# Substitutions in a minibinder directed at FlgN

The target is a FlgN protein from Lachnospiraceae, possibly a single domain of it. The site is a mostly helical surface combining aromatic and other hydrophobic side chains with several acidic ones.

Target sequence: MKTYTYDEVNVFIKELETGRDEIQNKISGLREKQKSLKLLDFKGKQEIDKEIEDLTFNSTCHNYSILMLQLYEDSIKPNRGSMEDKKLIQCEKEAEAGNGISKLIIFCHKCFVEHTIVDHDLKRLEMEAGDGSYSSAYILFGYNMFFAD

Starting minibinder, 93 residues: MRFRRDDDGDDDGEFDFEFAFEFLQLLMKLLRDVDNGDDSEDALEKLLRLIARASPENRTKVKDALENLRDTGVFNNPLQQEYFEELIEALDE

Predicted starting complex, target first:
Amino acid sequence: MKTYTYDEVNVFIKELETGRDEIQNKISGLREKQKSLKLLDFKGKQEIDKEIEDLTFNSTCHNYSILMLQLYEDSIKPNRGSMEDKKLIQCEKEAEAGNGISKLIIFCHKCFVEHTIVDHDLKRLEMEAGDGSYSSAYILFGYNMFFAD
Amino acid sequence: MRFRRDDDGDDDGEFDFEFAFEFLQLLMKLLRDVDNGDDSEDALEKLLRLIARASPENRTKVKDALENLRDTGVFNNPLQQEYFEELIEALDE
């Protein structure tokens, strides 16, 4: 697995947070613009809805990468915290129910903290991604792009 | 403007992350555009441009990542599979 320094990861997180915040500001402006359209301007409203949808997807990609890097950053601190068992159990239940953020948290905990990820969890994410899960696909691609040898 | 990182020593590791994130974000958008029946050519064009300006090291890493994921079925729509082949071919150039 590739390793990064705390400073390298923190720079990446800050860059991603800046990009995400810019996207959120653009979305807010578009929502205000949409409210100022004539009530019957359905075409204008639909075009803004589509633009917001694309920006929201990009913002979600930022959030997944930010969280993945934050979990890695926490794992390399000298006084790394361990997730409380109660929170871990709850997170596992949410991940099993399909929550993408909870899937990411569980994957990163096993990968960066327990070092127990390997075959079982990867195969599950592969199956879910193949069935159309964008969250599972993002976790797999993010792991492969940022951390895999 | 592009890669306007200074020649100040070790900034190269950070541009690798920026390349990887840009590729990942566009790849995920490509998948979604196809599944939604939206115009997917914009994301594909941006991916091909990114590949064209990528270093040999970045191309190899991304190709290895895509090949590792090839058998997972992430590209299960016929159009997604066609794009997958086009991206790998471009990475070989």
């Amino acid at each position: 697995m590739k390793t990064y320094t705390y400073d390298e990861v923190n720079v990446f997180i800050k860059e991603l947070e800046t990009g995400r915040d810019e996207i959120q500001n653009k979305i807010s402006g578009l929502r205000e613009k949409q409210k100022s359209l004539k009530l019957l301007d359905f075409k204008g409203k639909q075009e803004i809805d589509k633009e917001i949808e694309d920006l929201t997807f990009n913002s979600t990609c930022h959030n997944y990468s930010i969280l993945m890097l934050q979990l890695y950053e926490d794992s390399i601190k000298p006084n790394r915290g361990s997730m409380e068992d109660k929170k871990l159990i709850q997170c596992e239940k949410e991940a099993e129910a399909g929550n993408g953020i909870s899937k990411l948290i569980i994957f990163c905990h096993k990968c960066f903290v327990e070092h127990t990820i390997v075959d079982h969890d990867l195969k599950r994410l592969e199956m879910e991604a193949g069935d159309g899960s964008y969250s599972s696909a993002y976790i797999l691609f993010g792991y492969n792009m940022f951390f895999a040898d | 403007m592009r890669f306007r990182r200074d020649d100040d020593g070790d900034d190269d590791g950070e541009f690798d992350f920026e390349f990887a994130f840009e590729f990942l974000q566009l790849l995920m958008k490509l998948l979604r555009d196809v599944d939604n029946g939206d115009d997917s050519e914009d994301a594909l064009e941006k991916l091909l441009r990114l590949i064209a300006r990528a270093s040999p090291e970045n191309r190899t890493k991304v190709k290895d990542a895509l090949e590792n994921l090839r058998d997972t079925g992430v590209f299960n729509n016929p159009l997604q599979q066609e794009y997958f082949e086009e991206l790998i071919e471009a990475l070989d150039e």

The binder meets this site mainly through its first and third helices. All structures and binding effects are model predictions and may differ from what experiments would show. Substituted residues always belong to the binder, and their contact partners to the target.

## 1. Positions 18, 24 and 69

This variant has glutamine in place of Glu18, phenylalanine in place of Leu24 and isoleucine in place of Leu69. Glu18 lies near the target's like-charged Glu15, Leu24 contacts Tyr138, Phe141 and Phe146, and Leu69 meets Phe141.

With these substitutions, predicted affinity falls. All three new side chains gain partners, with Phe24 adding target Gly142 and Met145, but binder Gln25 and Met28 each lose one. The ring may crowd the interface.

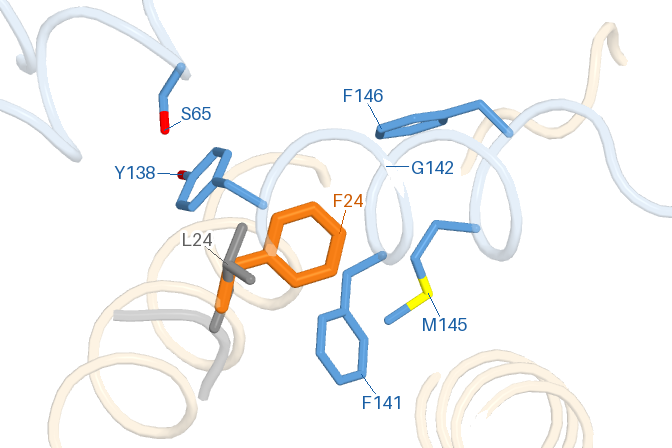
Phenylalanine in place of Leu24 near Tyr138, Phe141 and Phe146, with the old side chain gray, the new one orange and target residues blue. Throughout, dashed lines are the polar contacts of just the one model drawn; the text follows the consensus of the predictions, so the two can differ.

## 2. Positions 23 and 75

Glutamine goes in place of Phe23, which rests against target Met145, and histidine in place of Phe75, a loop residue with no stable partner.

Modelled binding deteriorates versus the best design so far. Gln23 only grazes Met145, and His75 finds no partner. Lost hydrophobic cover over the methionine is a plausible cause.

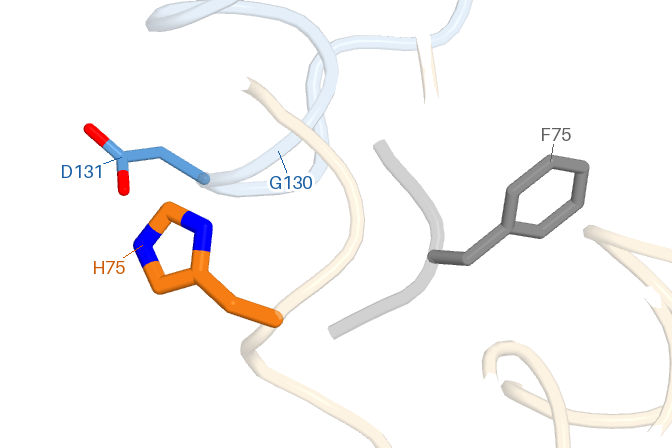
Histidine in place of Phe75 near target Gly130 and Asp131, with the old binder superimposed on the new pose.

## 3. Positions 25 and 28

The variant carries phenylalanine in place of both Gln25 and Met28. Gln25 touches target Asn58 and Cys61, while Met28 sits among Phe57, Tyr134, Ala137, Tyr138 and Phe141.

The pair shifts predicted binding very unfavorably. Phe25 adds Phe57, Phe28 loses Tyr134, and binder residues 17, 20 and 23 shed contacts. Two new rings together may prop the helix away from the target.

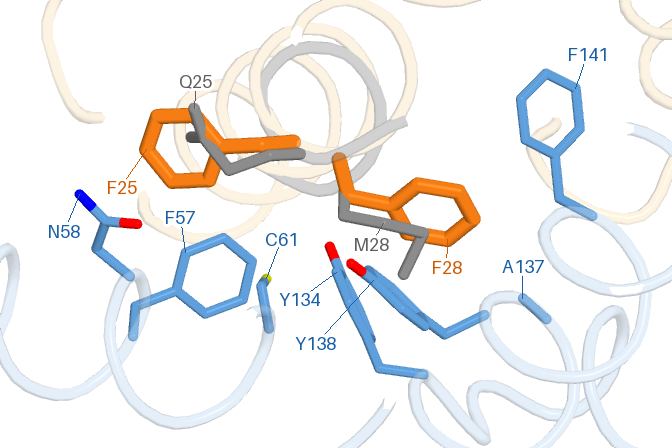
Phenylalanine in place of Gln25 and Met28 near target Phe57, Cys61 and Tyr138.

## 4. Positions 72, 73 and 74

The substitutions are tyrosine in place of Thr72, asparagine in place of Gly73 and histidine in place of Val74. Thr72 contacts target Glu126, Gly73 grazes Gly130, and Val74 meets Ala129 and Phe141.

Should the binder carry these, its affinity is expected to fall. Tyr72 keeps Glu126 and Asn73 settles against Gly130, but His74 loses both of valine's partners. That hydrophobic loss may outweigh a new salt bridge from binder Lys29 to target Asp54.

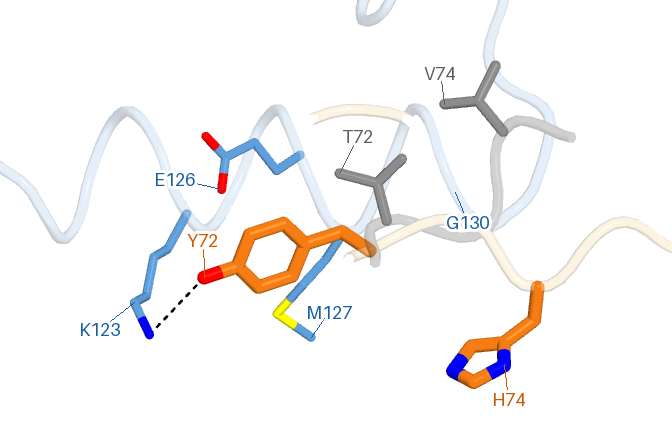
Tyrosine in place of Thr72 and histidine in place of Val74 near target Glu126 and Gly130, with the old binder superimposed.

## 5. Positions 24 and 28

Here phenylalanine stands in place of Leu24 and alanine in place of Met28. Both original residues contact target Tyr138 and Phe141.

The computed affinity is sharply down, and the binder cannot be placed reliably. Alanine probably leaves an aromatic hollow unfilled, while the added ring may crowd its neighbors.

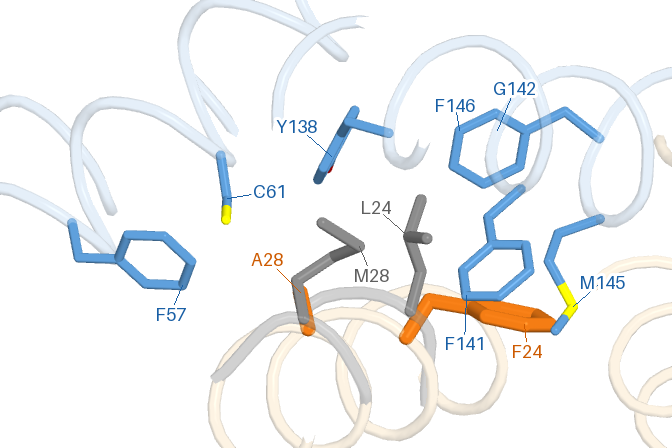
Phenylalanine in place of Leu24 and alanine in place of Met28, overlaid on the earlier pose near target Tyr138 and Phe141.

## 6. Positions 14, 28 and 32

This variant has tyrosine in place of Glu14, phenylalanine in place of Met28 and tyrosine in place of Arg32. Glu14 has no stable partner, and Met28 occupies the aromatic hollow. Arg32 forms salt bridges with target Glu53 and Asp54 and lies against Phe57 and Tyr134.

With these introduced, predicted affinity falls steeply. No dependable binding mode emerges, so contacts cannot identify the cause.

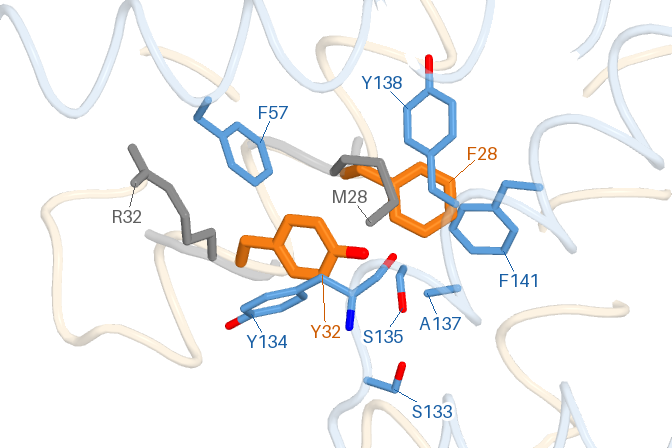
Phenylalanine in place of Met28 and tyrosine in place of Arg32, overlaid on the earlier pose near target Phe57 and Tyr134.

## 7. Positions 14 and 23

Aspartate goes in place of Glu14, which has no lasting contact, and tyrosine in place of Phe23, which covers target Met145.

With this pair, modelled affinity drops greatly. The binder shifts, neither new residue holds a contact, and binder Leu24 loses target Tyr138. As with glutamine, a polar group at position 23 may suit the methionine poorly.

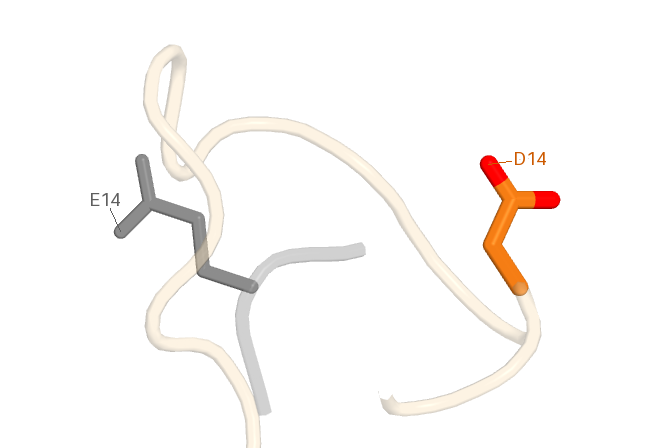
Aspartate in place of Glu14, with the old binder superimposed and no target residue close enough to draw.

## 8. Positions 32, 62 and 65

The variant carries isoleucine in place of Arg32, alanine in place of Val62 and methionine in place of Ala65. Arg32 pairs with target Glu53 and Asp54, Val62 contacts Met145, and Ala65 brushes Asn144 and Met145.

Predicted binding deteriorates greatly versus the best design so far, and the binder's position becomes uncertain. Isoleucine forfeits the salt bridges, and the other substitutions may disturb the fit around Met145.

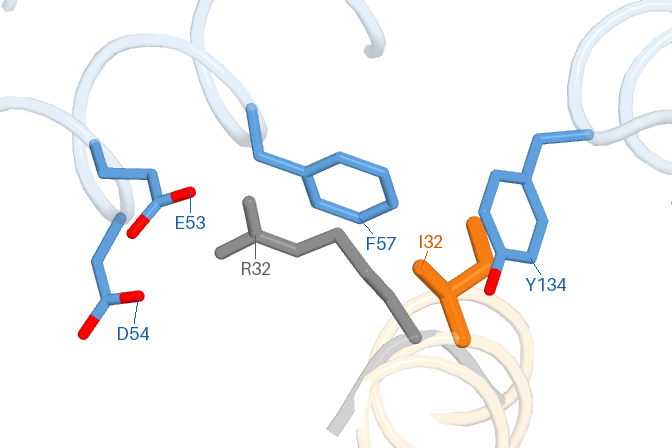
Isoleucine in place of Arg32, overlaid on the earlier pose near target Glu53, Asp54, Phe57 and Tyr134.

## 9. Positions 13 and 32

Asparagine goes in place of Gly13, which has no stable partner, and phenylalanine in place of Arg32, which touches both the acidic pair and target Phe57 and Tyr134.

The substitutions shift computed binding favorably, and both are carried forward. Phe32 keeps the aromatic partners and adds Ala137, while binder Lys29 takes over the salt bridge to Asp54. Asn13 has no steady contact. A flat, nonpolar ring probably suits this patch, though its effect is not isolated.

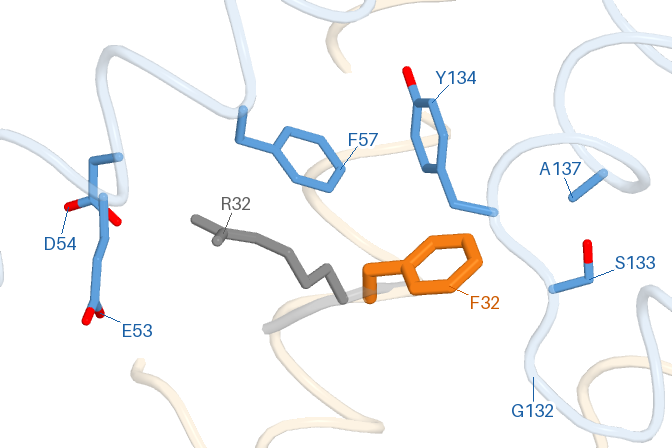
Phenylalanine in place of Arg32 near target Phe57, Tyr134 and Ala137.

## 10. Positions 17 and 24

This variant has lysine in place of Phe17 and arginine in place of Leu24. Phe17 contacts target Phe12, Leu16, Leu69 and Phe146, and Leu24 sits in the patch around Phe141.

Should the binder carry both, its affinity is expected to fall sharply. No reliable complex is found, probably because burying charges among hydrophobic residues is costly.

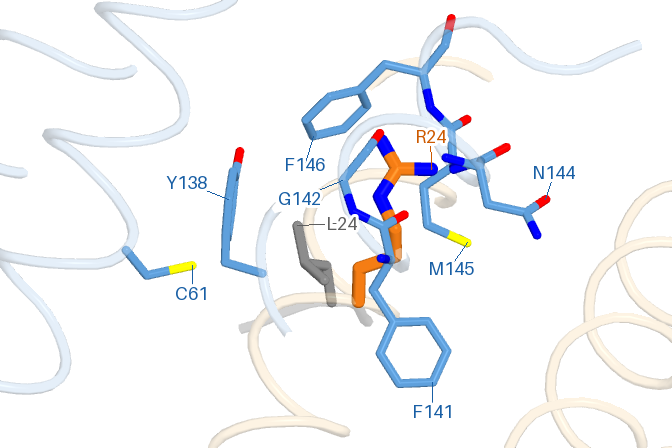
Arginine in place of Leu24, overlaid on the earlier pose near target Tyr138, Phe141 and Phe146.

## 11. Positions 18 and 68

The substitutions are glutamine in place of Glu18, near target Glu15, and serine in place of Asn68, which grazes Asn144.

Predicted affinity is up, and both are kept. Gln18 hydrogen-bonds to Glu15, binder Gln25 gains a hydrogen bond to target His62, and Ser68 remains marginal. Relief of charge repulsion is the likely reason, suggesting that the other substitutions caused the decline in variant 1.

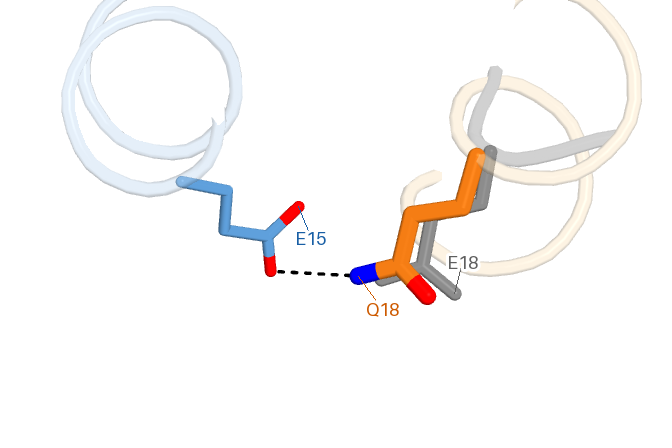
Glutamine in place of Glu18 beside target Glu15.

## 12. Positions 24, 27 and 61

The variant carries threonine in place of Leu24, methionine in place of Leu27 and arginine in place of Lys61. Leu24 spans the patch around target Phe141, Leu27 also touches Phe141, and Lys61 now has no stable partner.

With these introduced, modelled affinity rises, and all three are retained. Thr24 touches only Tyr138 and Phe141, and Met27 keeps Phe141. Arg61, despite nearby target Lys2, contacts Met145 and hydrogen-bonds to the Ala148 backbone. Binder Phe17 moves toward target Tyr4, Glu8 and Val9, and Gln18 loses its hydrogen bond. The smaller threonine may let the helix reseat, although credit cannot be divided.

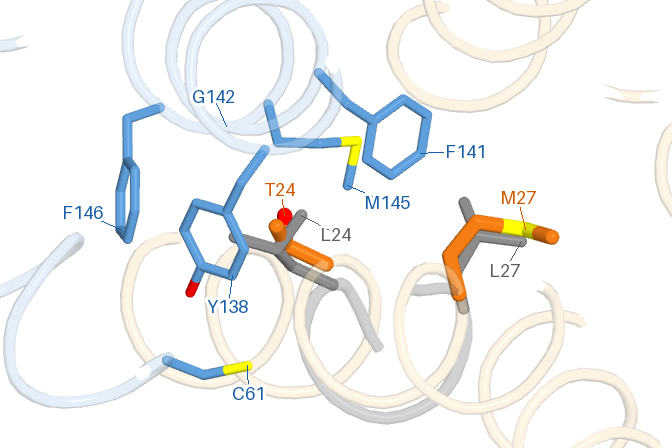
Threonine in place of Leu24 and methionine in place of Leu27 near target Tyr138 and Phe141.

## 13. Positions 28 and 38

Phenylalanine goes in place of Met28, which contacts target Phe57, Ala137, Tyr138 and Phe141, and arginine in place of Asp38, now without a partner.

With this pair, predicted affinity stays about where it was, and neither is kept. Phe28 retains methionine's partners, and Arg38 forms salt bridges with Glu53 and Asp54. The ring appears tolerable here, unless the salt bridges mask a cost.

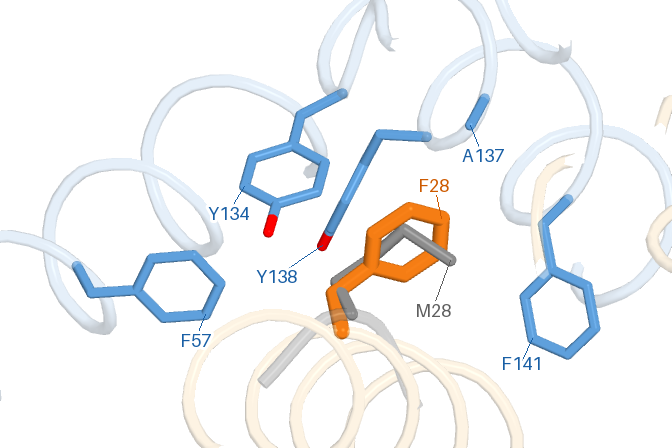
Phenylalanine in place of Met28 near target Phe57, Tyr138 and Phe141.

## 14. Positions 18 and 24

This variant has tyrosine in place of Gln18, which brushes target Phe12, and leucine in place of Thr24, which contacts Tyr138 and Phe141.

Computed binding deteriorates versus the best design so far. Tyr18 contacts Phe12 and hydrogen-bonds to Glu15, and Leu24 regains Gly142 and Phe146, but binder Arg61 loses its hydrogen bond to the target backbone. Added bulk may again unsettle the fit.

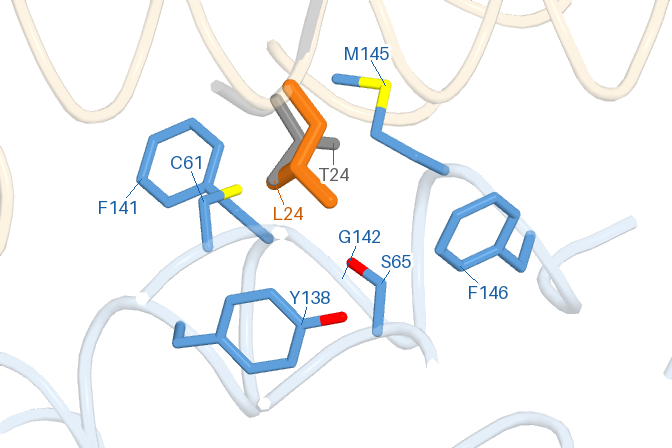
Leucine in place of Thr24 near target Tyr138, Phe141 and Phe146.

## 15. Positions 17 and 20

The substitutions are tyrosine in place of Phe17 and glycine in place of Ala20. Phe17 contacts target Tyr4, Glu8, Val9, Phe12 and Phe146, and Ala20 meets Met145 and Phe146.

Together they shift predicted binding unfavorably. Tyr17 trades Tyr4, Glu8 and Val9 for Leu16, and Gly20 hardly reaches alanine's partners. Glycine removes a methyl contact and may also weaken the helix.

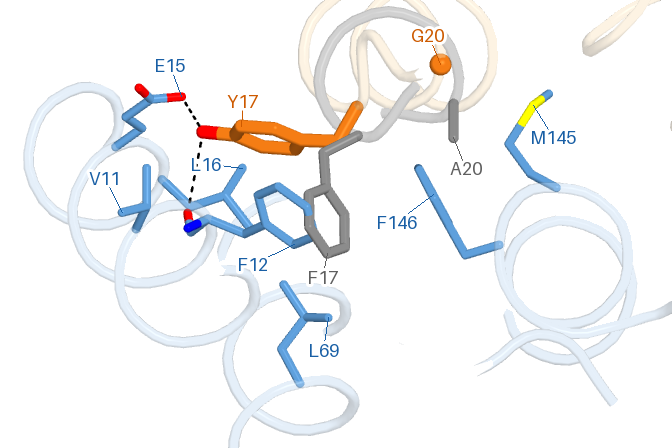
Tyrosine in place of Phe17 and glycine in place of Ala20 near target Phe12, Met145 and Phe146.

## 16. Positions 17, 32 and 72

The variant carries tryptophan in place of Phe17, methionine in place of Phe32 and aspartate in place of Thr72. Phe17 sits by target Phe12, Phe32 by Phe57 and Tyr134, and Thr72 by Glu126 and Ala129.

Should the binder carry these, its affinity is expected to fall greatly. Trp17 adds target Leu69, and Met32 keeps both partners. Asp72 pairs with Lys123 but approaches the like-charged Glu126, and binder Met28 loses target Phe141. Repulsion and poorer aromatic packing may both contribute.

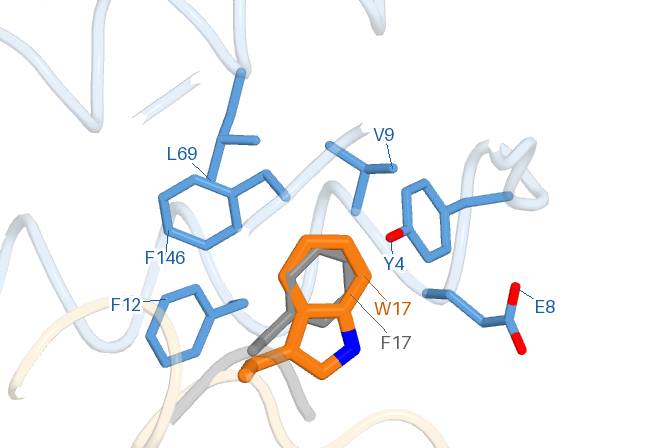
Tryptophan in place of Phe17 near target Tyr4, Phe12 and Phe146.

## The best design and what the target favors

The best design is variant 12, which has a confidently modelled interface and is predicted to bind far better than the start. Its substitutions are Asn13, Gln18, Thr24, Met27, Phe32, Arg61 and Ser68.

Final sequence: MRFRRDDDGDDDNEFDFQFAFEFTQLMMKLLFDVDNGDDSEDALEKLLRLIARASPENRTRVKDALESLRDTGVFNNPLQQEYFEELIEALDE

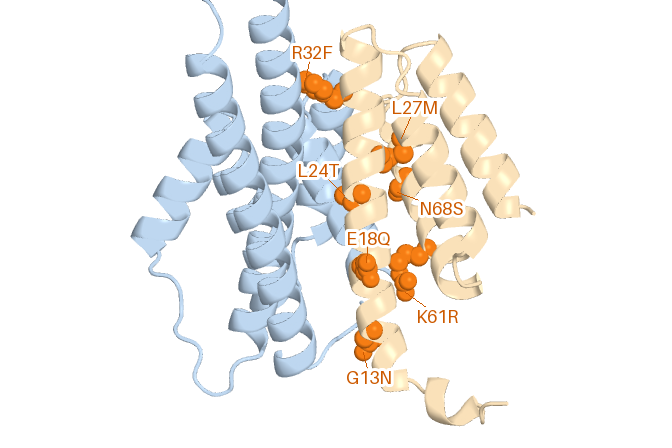
The final complex, with the target pale blue, the binder pale orange and side chains that differ from the start as orange spheres.

Because substitutions always come in groups, the preferences at single positions are inferences. The predictions favor a largely hydrophobic first helix, with phenylalanine at binder positions 17, 21, 23 and 32, alanine at 20, a compact threonine at 24 and methionine at 27 and 28. These cover target Phe12, Phe57, Tyr134, Tyr138, Phe141, Met145 and Phe146. Binder Val62, Ala65, Leu66 and Leu69 add nonpolar contacts from the third helix.

Around this core, the predictions favor a neutral amide at binder position 18, Asn13 hydrogen-bonding to target Glu8, Lys29 pairing with Asp54, and Arg61 reaching the Ala148 backbone. They disfavor charge at binder positions 17 and 24, bulk at 24, polar groups at 23, shortened side chains at 20 and 28, and acids facing target Glu15 or Glu126.